The target is a nematode alpha-galactosidase.

Target sequence: MESYPLMAAALNATGRPIMYSCEWPFYLLDEPKKINYTEIAESCNLWRNFNDVSNSWLSIIEIMDFYNANQQKLIDAAGPGQWNDPDMLIIGMKNGLTVDQAKVQMTVWSIWSAPLIMSNDLRDIAPEFKEILLNSDVIAIDQDPMGKMGRLMLNSDDTFVYTKPVMPAQVSDSSFAIAVVNRHRAFDYTVKFALNKVGMYHAAGYHLKDLWSGKDMGIFMPNDTLSVDVPPTGAAMFKATLI

Starting nanobody, numbered sequentially along the chain: DVQLVESGGGLVQAGGSLRLSCAASGFTFSEYSMYWGRQAPGKGREWVSGISDDELFIAYASSVKGRFTISRDNAKNTLYLQMNNLKPEDTALYYCVKPRGPDDSHDELSDEYYYWGQGTQVTVSS

Predicted starting complex, target first:
Amino acid sequence: MESYPLMAAALNATGRPIMYSCEWPFYLLDEPKKINYTEIAESCNLWRNFNDVSNSWLSIIEIMDFYNANQQKLIDAAGPGQWNDPDMLIIGMKNGLTVDQAKVQMTVWSIWSAPLIMSNDLRDIAPEFKEILLNSDVIAIDQDPMGKMGRLMLNSDDTFVYTKPVMPAQVSDSSFAIAVVNRHRAFDYTVKFALNKVGMYHAAGYHLKDLWSGKDMGIFMPNDTLSVDVPPTGAAMFKATLI
Amino acid sequence: DVQLVESGGGLVQAGGSLRLSCAASGFTFSEYSMYWGRQAPGKGREWVSGISDDELFIAYASSVKGRFTISRDNAKNTLYLQMNNLKPEDTALYYCVKPRGPDDSHDELSDEYYYWGQGTQVTVSS
Repeated sequence: MESYPLMAAALNATGRPIMYSCEWPFYLLDEPKKINYTEIAESCNLWRNFNDVSNSWLSIIEIMDFYNANQQKLIDAAGPGQWNDPDMLIIGMKNGLTVDQAKVQMTVWSIWSAPLIMSNDLRDIAPEFKEILLNSDVIAIDQDPMGKMGRLMLNSDDTFVYTKPVMPAQVSDSSFAIAVVNRHRAFDYTVKFALNKVGMYHAAGYHLKDLWSGKDMGIFMPNDTLSVDVPPTGAAMFKATLI
Repeated sequence: DVQLVESGGGLVQAGGSLRLSCAASGFTFSEYSMYWGRQAPGKGREWVSGISDDELFIAYASSVKGRFTISRDNAKNTLYLQMNNLKPEDTALYYCVKPRGPDDSHDELSDEYYYWGQGTQVTVSS
């Protein structure tokens, strides 16, 4: 573990910006009290903190379970140039995720400000998956300059609602990305919540856009209810821009 | 003891409607998500619909969405399923389903994770 800070110092001494990827917290998973995410974030630009992703829906669920269970520590460590790495995108791999499941990975990785690193050549990916990978609105959430990691705000065992502060922002208020994930394999879910139930309190309201469909959702006040339909193993994603 | 007693089944012609009820007792009904499941003859168990304790999360299997409406009355400890535009493929034994713990759910339909009622028969003739 002492080699990671020494390597970071050597890379910085070159005078060139170099991305340093680490597996420091992954090797300490059996000793979680020894994991110092603040020290890791000072030395590393990315860090792997869970098992490798495999080409399966179950693998995405297991990563989500780990991130949800540890979210406060991961959120506290995250920022610009300091990212949690849940591993590579598996979108468009043969015999892998469905289109809806691919939207889940892309949505959740973007809400977490995760690196969007592919194992595939985009030239060989079916058009429906390529569209998911190239959605500029979702990518913009991932790459938002605030560099905040999104937070799980509401859940049942089947469904999860995340919010992430994003630009534009004011002194005490920000815009938000909203993600709704349904992990049930058989149910279409309708999920309803007031925006203030997920930490959105801007009195002038928000202009919402559905980032997968591109639909203008109109204006919502903090006490207005958002109703979200989510297909089995699917996701919805919105940007809520301060008014 | 957890008791789930379904009623309202019967024989109906295709295109018809039925309303199922489930009387629940032996637990605090208002703290639990509740579900309907069904089993057609010779087939496995199938999810039909679900509703959270606060009614904010409502779910339907794709085969019934738009035709069935789940609801609950927490004051009466009763779960409902309004079934409209019934089809012969809806013929099944319909079960009221309760998770073993509050806020628990699992997409595996088994006695390990759920309590099931005795069921009420719905038969849709063509």

Every structure and every effect on binding described here is a computed prediction rather than a measurement.

## Variant 1: A59Q, D104T, S105A

Together, A59Q, D104T and S105A rank far worse than the starting sequence, which stays the parent. In the parent, the binder's Ala59 (CDR2) rests against target Phe187 and Tyr189. In CDR3, Asp104 grazes target Asp157, and Ser105 hydrogen-bonds to Asp157 and Asp158. The variant cannot be placed reliably on the target. Glutamine may crowd the aromatic rings, and alanine lacks serine's hydroxyl, but no single edit can be blamed.

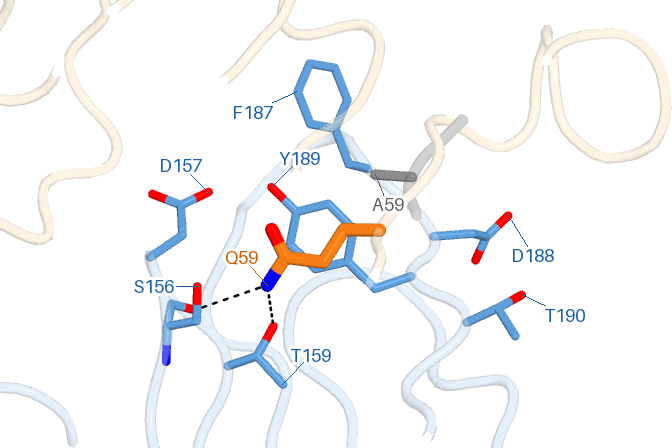
A59Q near target Phe187, Asp188 and Tyr189, with the old side chain gray, the new one orange and target residues blue. Only one of the repeated predictions is pictured each time, with dashes for its possible hydrogen bonds; the description keeps to bonds found in a majority of the models.

## Variant 2: D104N

D104N is predicted to boost binding, so it enters the parent sequence. Both side chains only brush target Asp157, while elsewhere the binder's Phe57 gains contact with target Asn155. Removing a negative charge near an acidic target loop may ease repulsion, though the contacts offer little explanation.

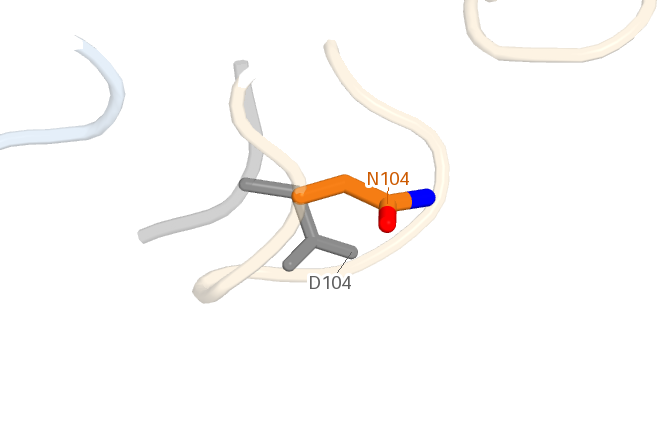
D104N, with the old binder laid onto the new pose and no target residue close enough to draw.

## Variant 3: D53Y, I58M, H106L

The combination of D53Y, I58M and H106L ranks better, and all three are carried forward. Position 53 in CDR2 has no consistent target contact before or after. Met58 keeps the backbone hydrogen bond to target Thr190 and adds packing against Thr190 and Lys192. In CDR3, Leu106 settles against target Phe187, whereas histidine only skimmed His184.

The binder's framework Lys65 gains a hydrogen bond to Thr190 and a salt bridge to target Asp229, and its Asp107 gains a hydrogen bond to His184. The binder also loses contacts from Tyr35 to Phe187, Trp47 to His184 and Ser105 to Asp158. The new nonpolar packing plausibly helps, but this variant cannot apportion the credit.

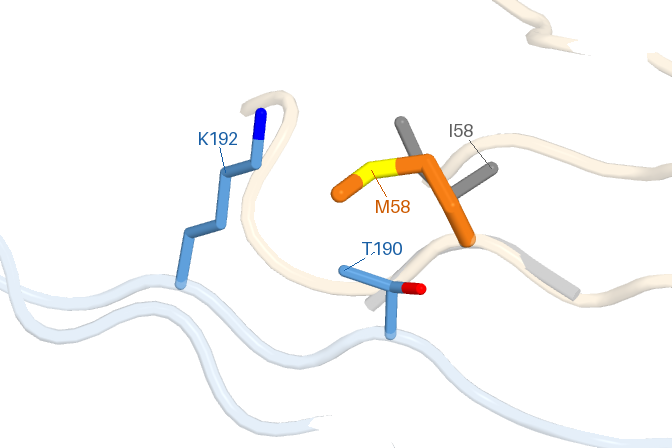
I58M beside target Thr190 and Lys192.

## Variant 4: N104R

With N104R the design ranks about the same, and the parent sequence keeps asparagine. Arg104 forms a hydrogen bond with target Asp157, but through backbone, and no salt bridge appears. A positive charge here seems to add little over a neutral amide.

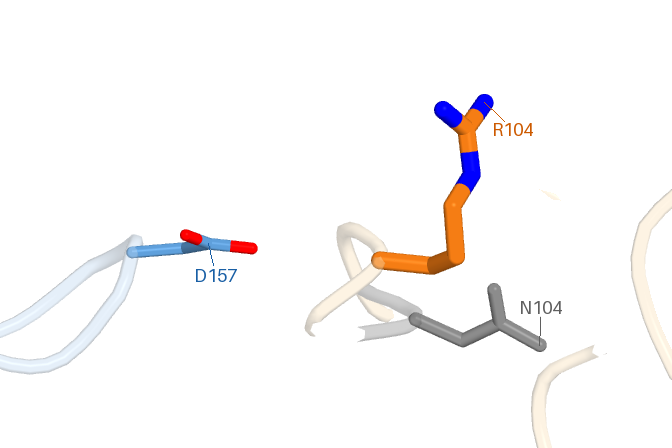
N104R beside target Asp157.

## Variant 5: A59D, N104K, S105N

Combining A59D, N104K and S105N is expected to reduce affinity sharply, and the edits are dropped. In the parent, Ala59 touches target Tyr189, while Asn104 and Ser105 sit loosely by the acidic loop around Asp157. No dependable binding mode emerges for the variant. A carboxylate next to Tyr189 and target Asp188 could be unfavorable, but as in variant 1, positions 104 and 105 change too.

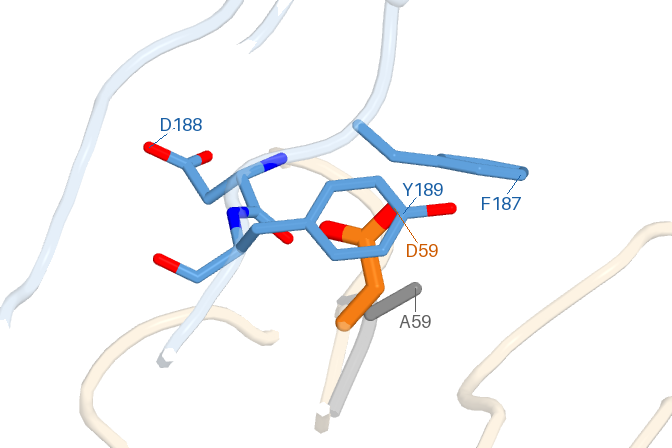
A59D near target Phe187, Asp188 and Tyr189, with the variant laid onto the earlier design's pose.

## Variant 6: F57G, S105A, L106W

F57G, S105A and L106W together are expected to hurt badly, so the parent sequence stands. The binder's Phe57 in CDR2 spans target Leu154, Asn155, Ser156, Thr159, Tyr189 and Val191. Ser105 makes only light contact, and Leu106 leans on target Phe187. The variant has no trustworthy pose. Losing the whole ring is a likely cause, although the bulky tryptophan or the missing hydroxyl could contribute.

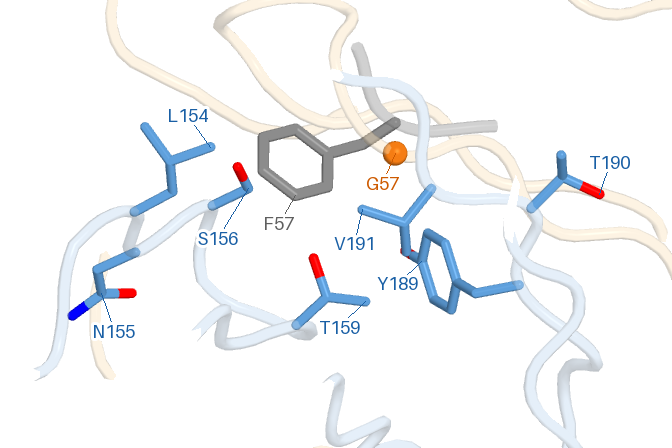
F57G amid target Leu154, Asn155, Ser156, Thr159, Tyr189, Thr190 and Val191.

## Variant 7: L56S

L56S ranks worse and is not kept. Leu56 in CDR2 lies against target Leu154 and Lys197 and makes a backbone-to-backbone hydrogen bond with Lys192. Serine retains that bond and adds another to the Lys192 backbone, but gives up the packing. Elsewhere, the binder's Leu106 reaches target His184 as Asp107 loses its hydrogen bond there. Nonpolar contact at position 56 appears to be worth more than an extra polar bond.

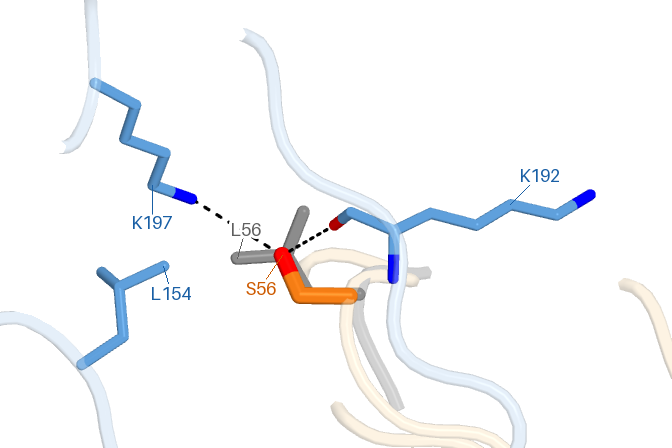
L56S with target Leu154, Lys192 and Lys197.

## Variant 8: F57H

On its own, F57H is predicted to diminish binding greatly, and Phe57 stays. The phenylalanine covers the patch from target Leu154 across to Tyr189 and Val191, and with histidine the complex can no longer be modelled with confidence. A ring alone is evidently not enough: the smaller, polar imidazole probably suits this partly hydrophobic surface poorly.

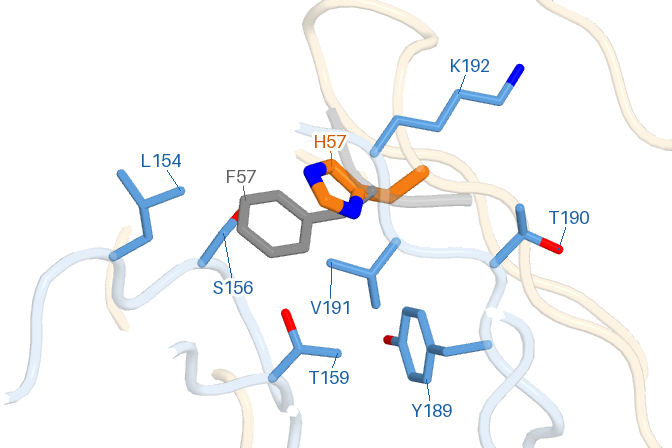
F57H amid target Leu154, Ser156, Thr159, Tyr189, Thr190, Val191 and Lys192.

## Variant 9: M58I, D103G, L106S

Taken together, M58I, D103G and L106S are predicted to leave binding about unchanged, and none is adopted. Ile58 keeps the backbone bond to target Thr190 but loses methionine's packing. Gly103 drops a faint contact with target Asp157, and Ser106 leaves Phe187 to graze Asp158.

The binder's Lys65 loses its bonds to Thr190 and Asp229, and Asp107 loses its bond to His184. In exchange, the binder's Tyr35 hydrogen-bonds to Asp157 and touches Phe187, while Trp47 hydrogen-bonds to His184. These gains may offset the losses, so the individual edits need not be neutral.

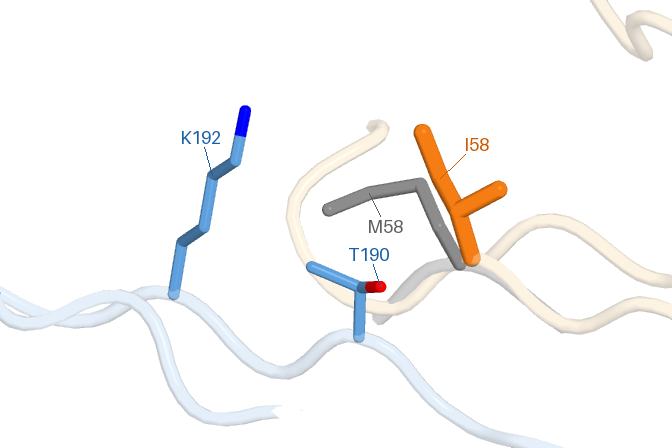
M58I next to target Thr190 and Lys192.

## Variant 10: L56I

L56I is expected to enhance affinity and joins the parent sequence. Ile56 preserves the packing with target Leu154 and the backbone bond to Lys192, while the Lys197 contact disappears. No new contact explains the gain. Beta-branched residues favor extended backbones, so isoleucine may steady CDR2 against the target's strand.

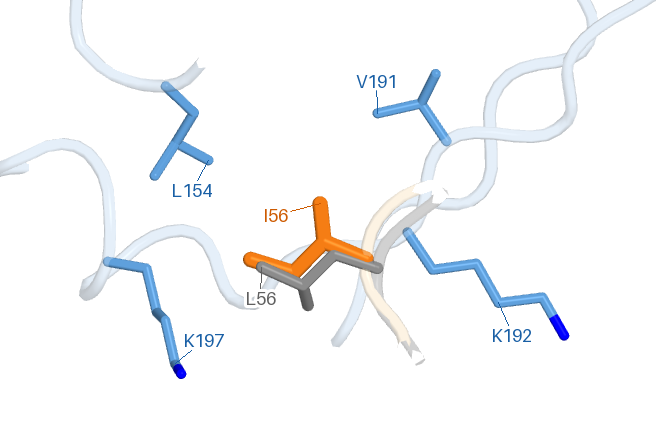
L56I with target Leu154, Val191, Lys192 and Lys197.

## Variant 11: F57V

The F57V variant ranks worse, so phenylalanine remains. Valine still meets target Thr159 and Tyr189 and picks up Asp157, but no longer reaches Leu154, Asn155, Ser156 or Val191. Read alongside histidine, this suggests that nonpolar character preserves the pose, while covering the full patch takes a larger side chain.

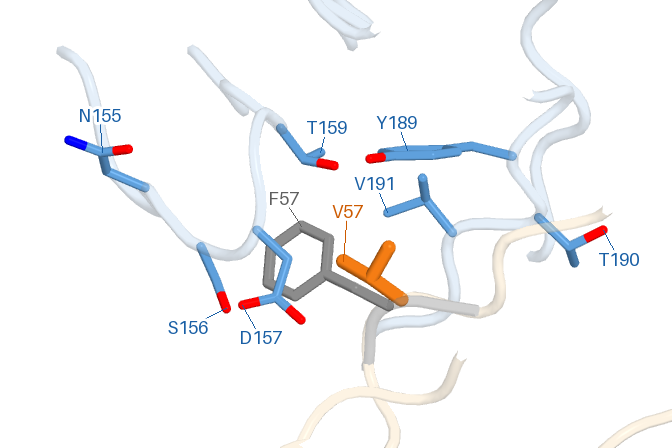
F57V amid target Asn155, Ser156, Asp157, Thr159, Tyr189, Thr190 and Val191.

## Variant 12: D107E

D107E is expected to neither help nor hurt, and the parent sequence keeps Asp107. This CDR3 residue now only brushes target His184, and glutamate does the same. Lengthening the side chain at the same charge finds no new partner.

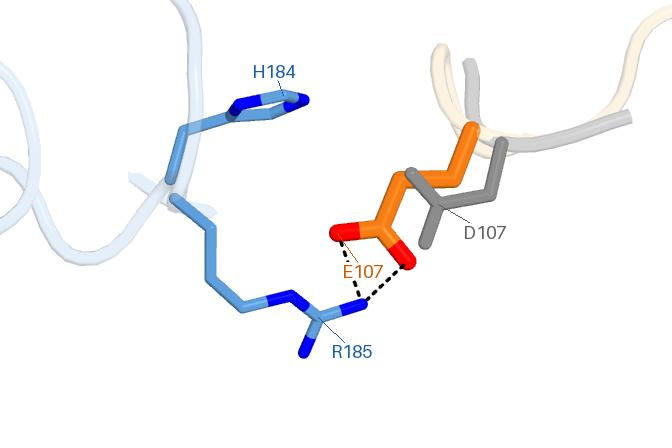
D107E near target His184 and Arg185.

## Variant 13: I56P, N104M, L106F

A variant carrying I56P, N104M and L106F ranks far worse and is set aside. In the parent, Ile56 engages target Leu154 and Lys192, Asn104 skims Asp157, and Leu106 contacts Phe187. The variant yields no credible pose. Proline lacks a backbone NH and restricts the chain, so it could disrupt pairing with Lys192, but the CDR3 edits may share responsibility.

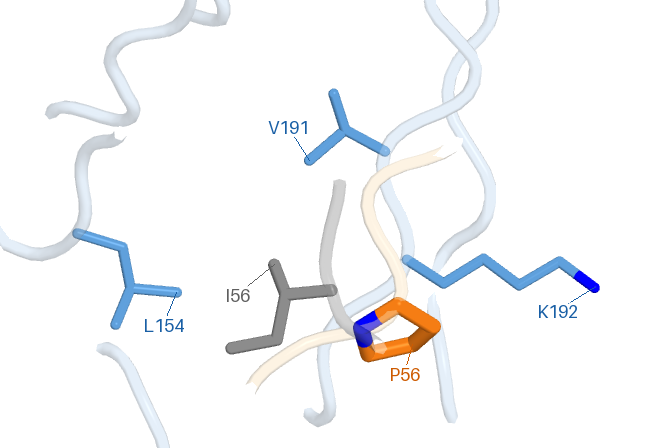
I56P with target Leu154, Val191 and Lys192.

## Variant 14: A59G

A59G is predicted to diminish binding, and Ala59 is retained. Without the methyl group, packing against target Phe187 and Tyr189 fades to glancing contact. The binder also loses contacts from Met58 and Lys65 to Thr190 and from Ala61 to Phe187. New ones, from its Tyr35 to Asp157 and Phe187 and from Phe57 to Val161, apparently do not compensate. Alanine probably fills a small space while keeping the backbone firmer than glycine does.

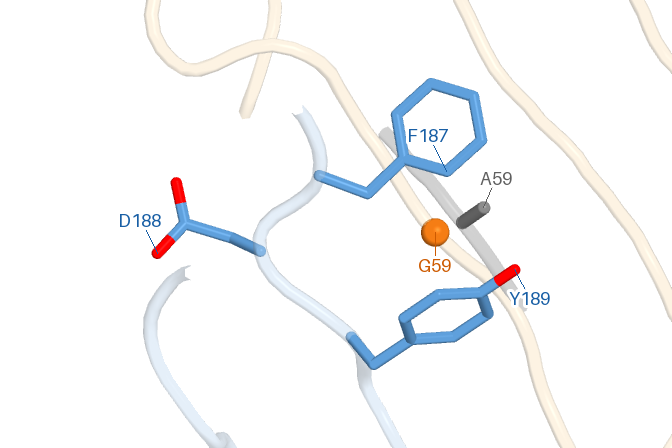
A59G beside target Phe187, Asp188 and Tyr189.

## Variant 15: M58I

Made alone, M58I is expected to reduce affinity substantially, so Met58 stays. The backbone bond to target Thr190 survives, but packing against Thr190 and Lys192 goes. The binder's Ile56 also loses target Leu154, while Asn104 closes in on Asp157. Methionine's long, flexible side chain seems to reach surface that isoleucine cannot. The same edit was tolerated in variant 9, with Leu56 and two CDR3 edits, so its cost appears to depend on context.

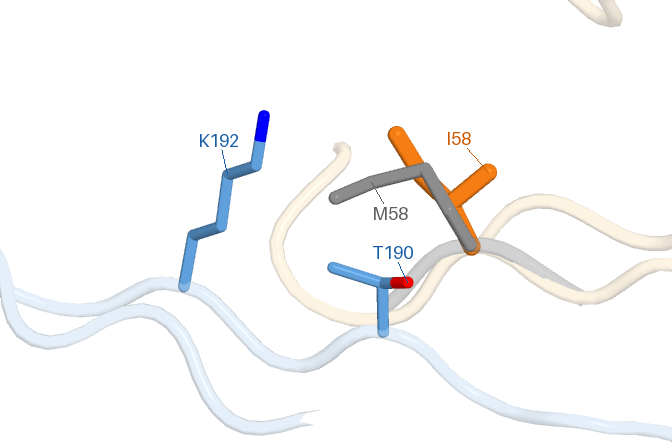
M58I alongside target Thr190 and Lys192.

## What the predictions favor

The best design is variant 10, which carries D53Y, L56I, I58M, D104N and H106L. It ranks far better than the start and has a confidently modelled interface.

Its sequence: DVQLVESGGGLVQAGGSLRLSCAASGFTFSEYSMYWGRQAPGKGREWVSGISYDEIFMAYASSVKGRFTISRDNAKNTLYLQMNNLKPEDTALYYCVKPRGPDNSLDELSDEYYYWGQGTQVTVSS

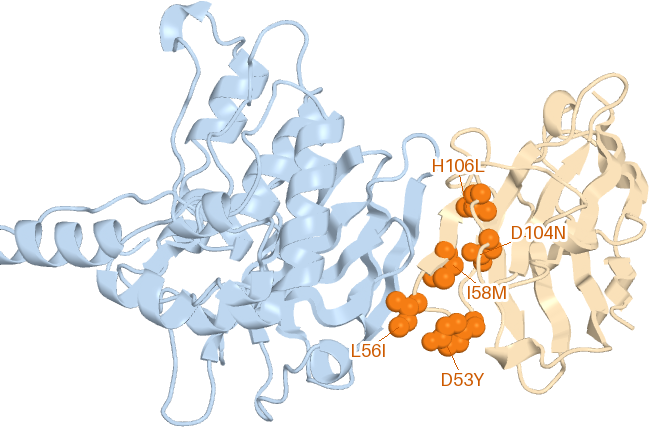
The whole final complex, with the target pale blue, the binder pale orange and side chains that differ from the start as orange spheres.

The predictions favor a binder that lays CDR2 and the adjoining framework along the target's strand, with backbone hydrogen bonds from positions 56, 58 and 60 to target Lys192, Thr190 and Asp188. Position 56 prefers a hydrophobic residue against Leu154, with isoleucine ahead of leucine. Position 57 wants a large nonpolar ring, position 58 the reach of methionine, and position 59 a small alanine against Phe187 and Tyr189.

Around this core, the binder's Trp47, Ala61 and Leu106 surround target Phe187, and its Lys65 pairs with Asp229, though no variant tests these residues singly. Position 104 does better with asparagine than aspartate, and arginine adds nothing clear. Position 107 accepts either acidic residue.

The edits to avoid are serine at 56, histidine or valine at 57, isoleucine alone at 58 and glycine at 59. Proline at 56, glycine at 57, larger polar residues at 59, aromatics in place of Leu106 and replacements for Ser105 are also suspect, but they were tried only in combinations.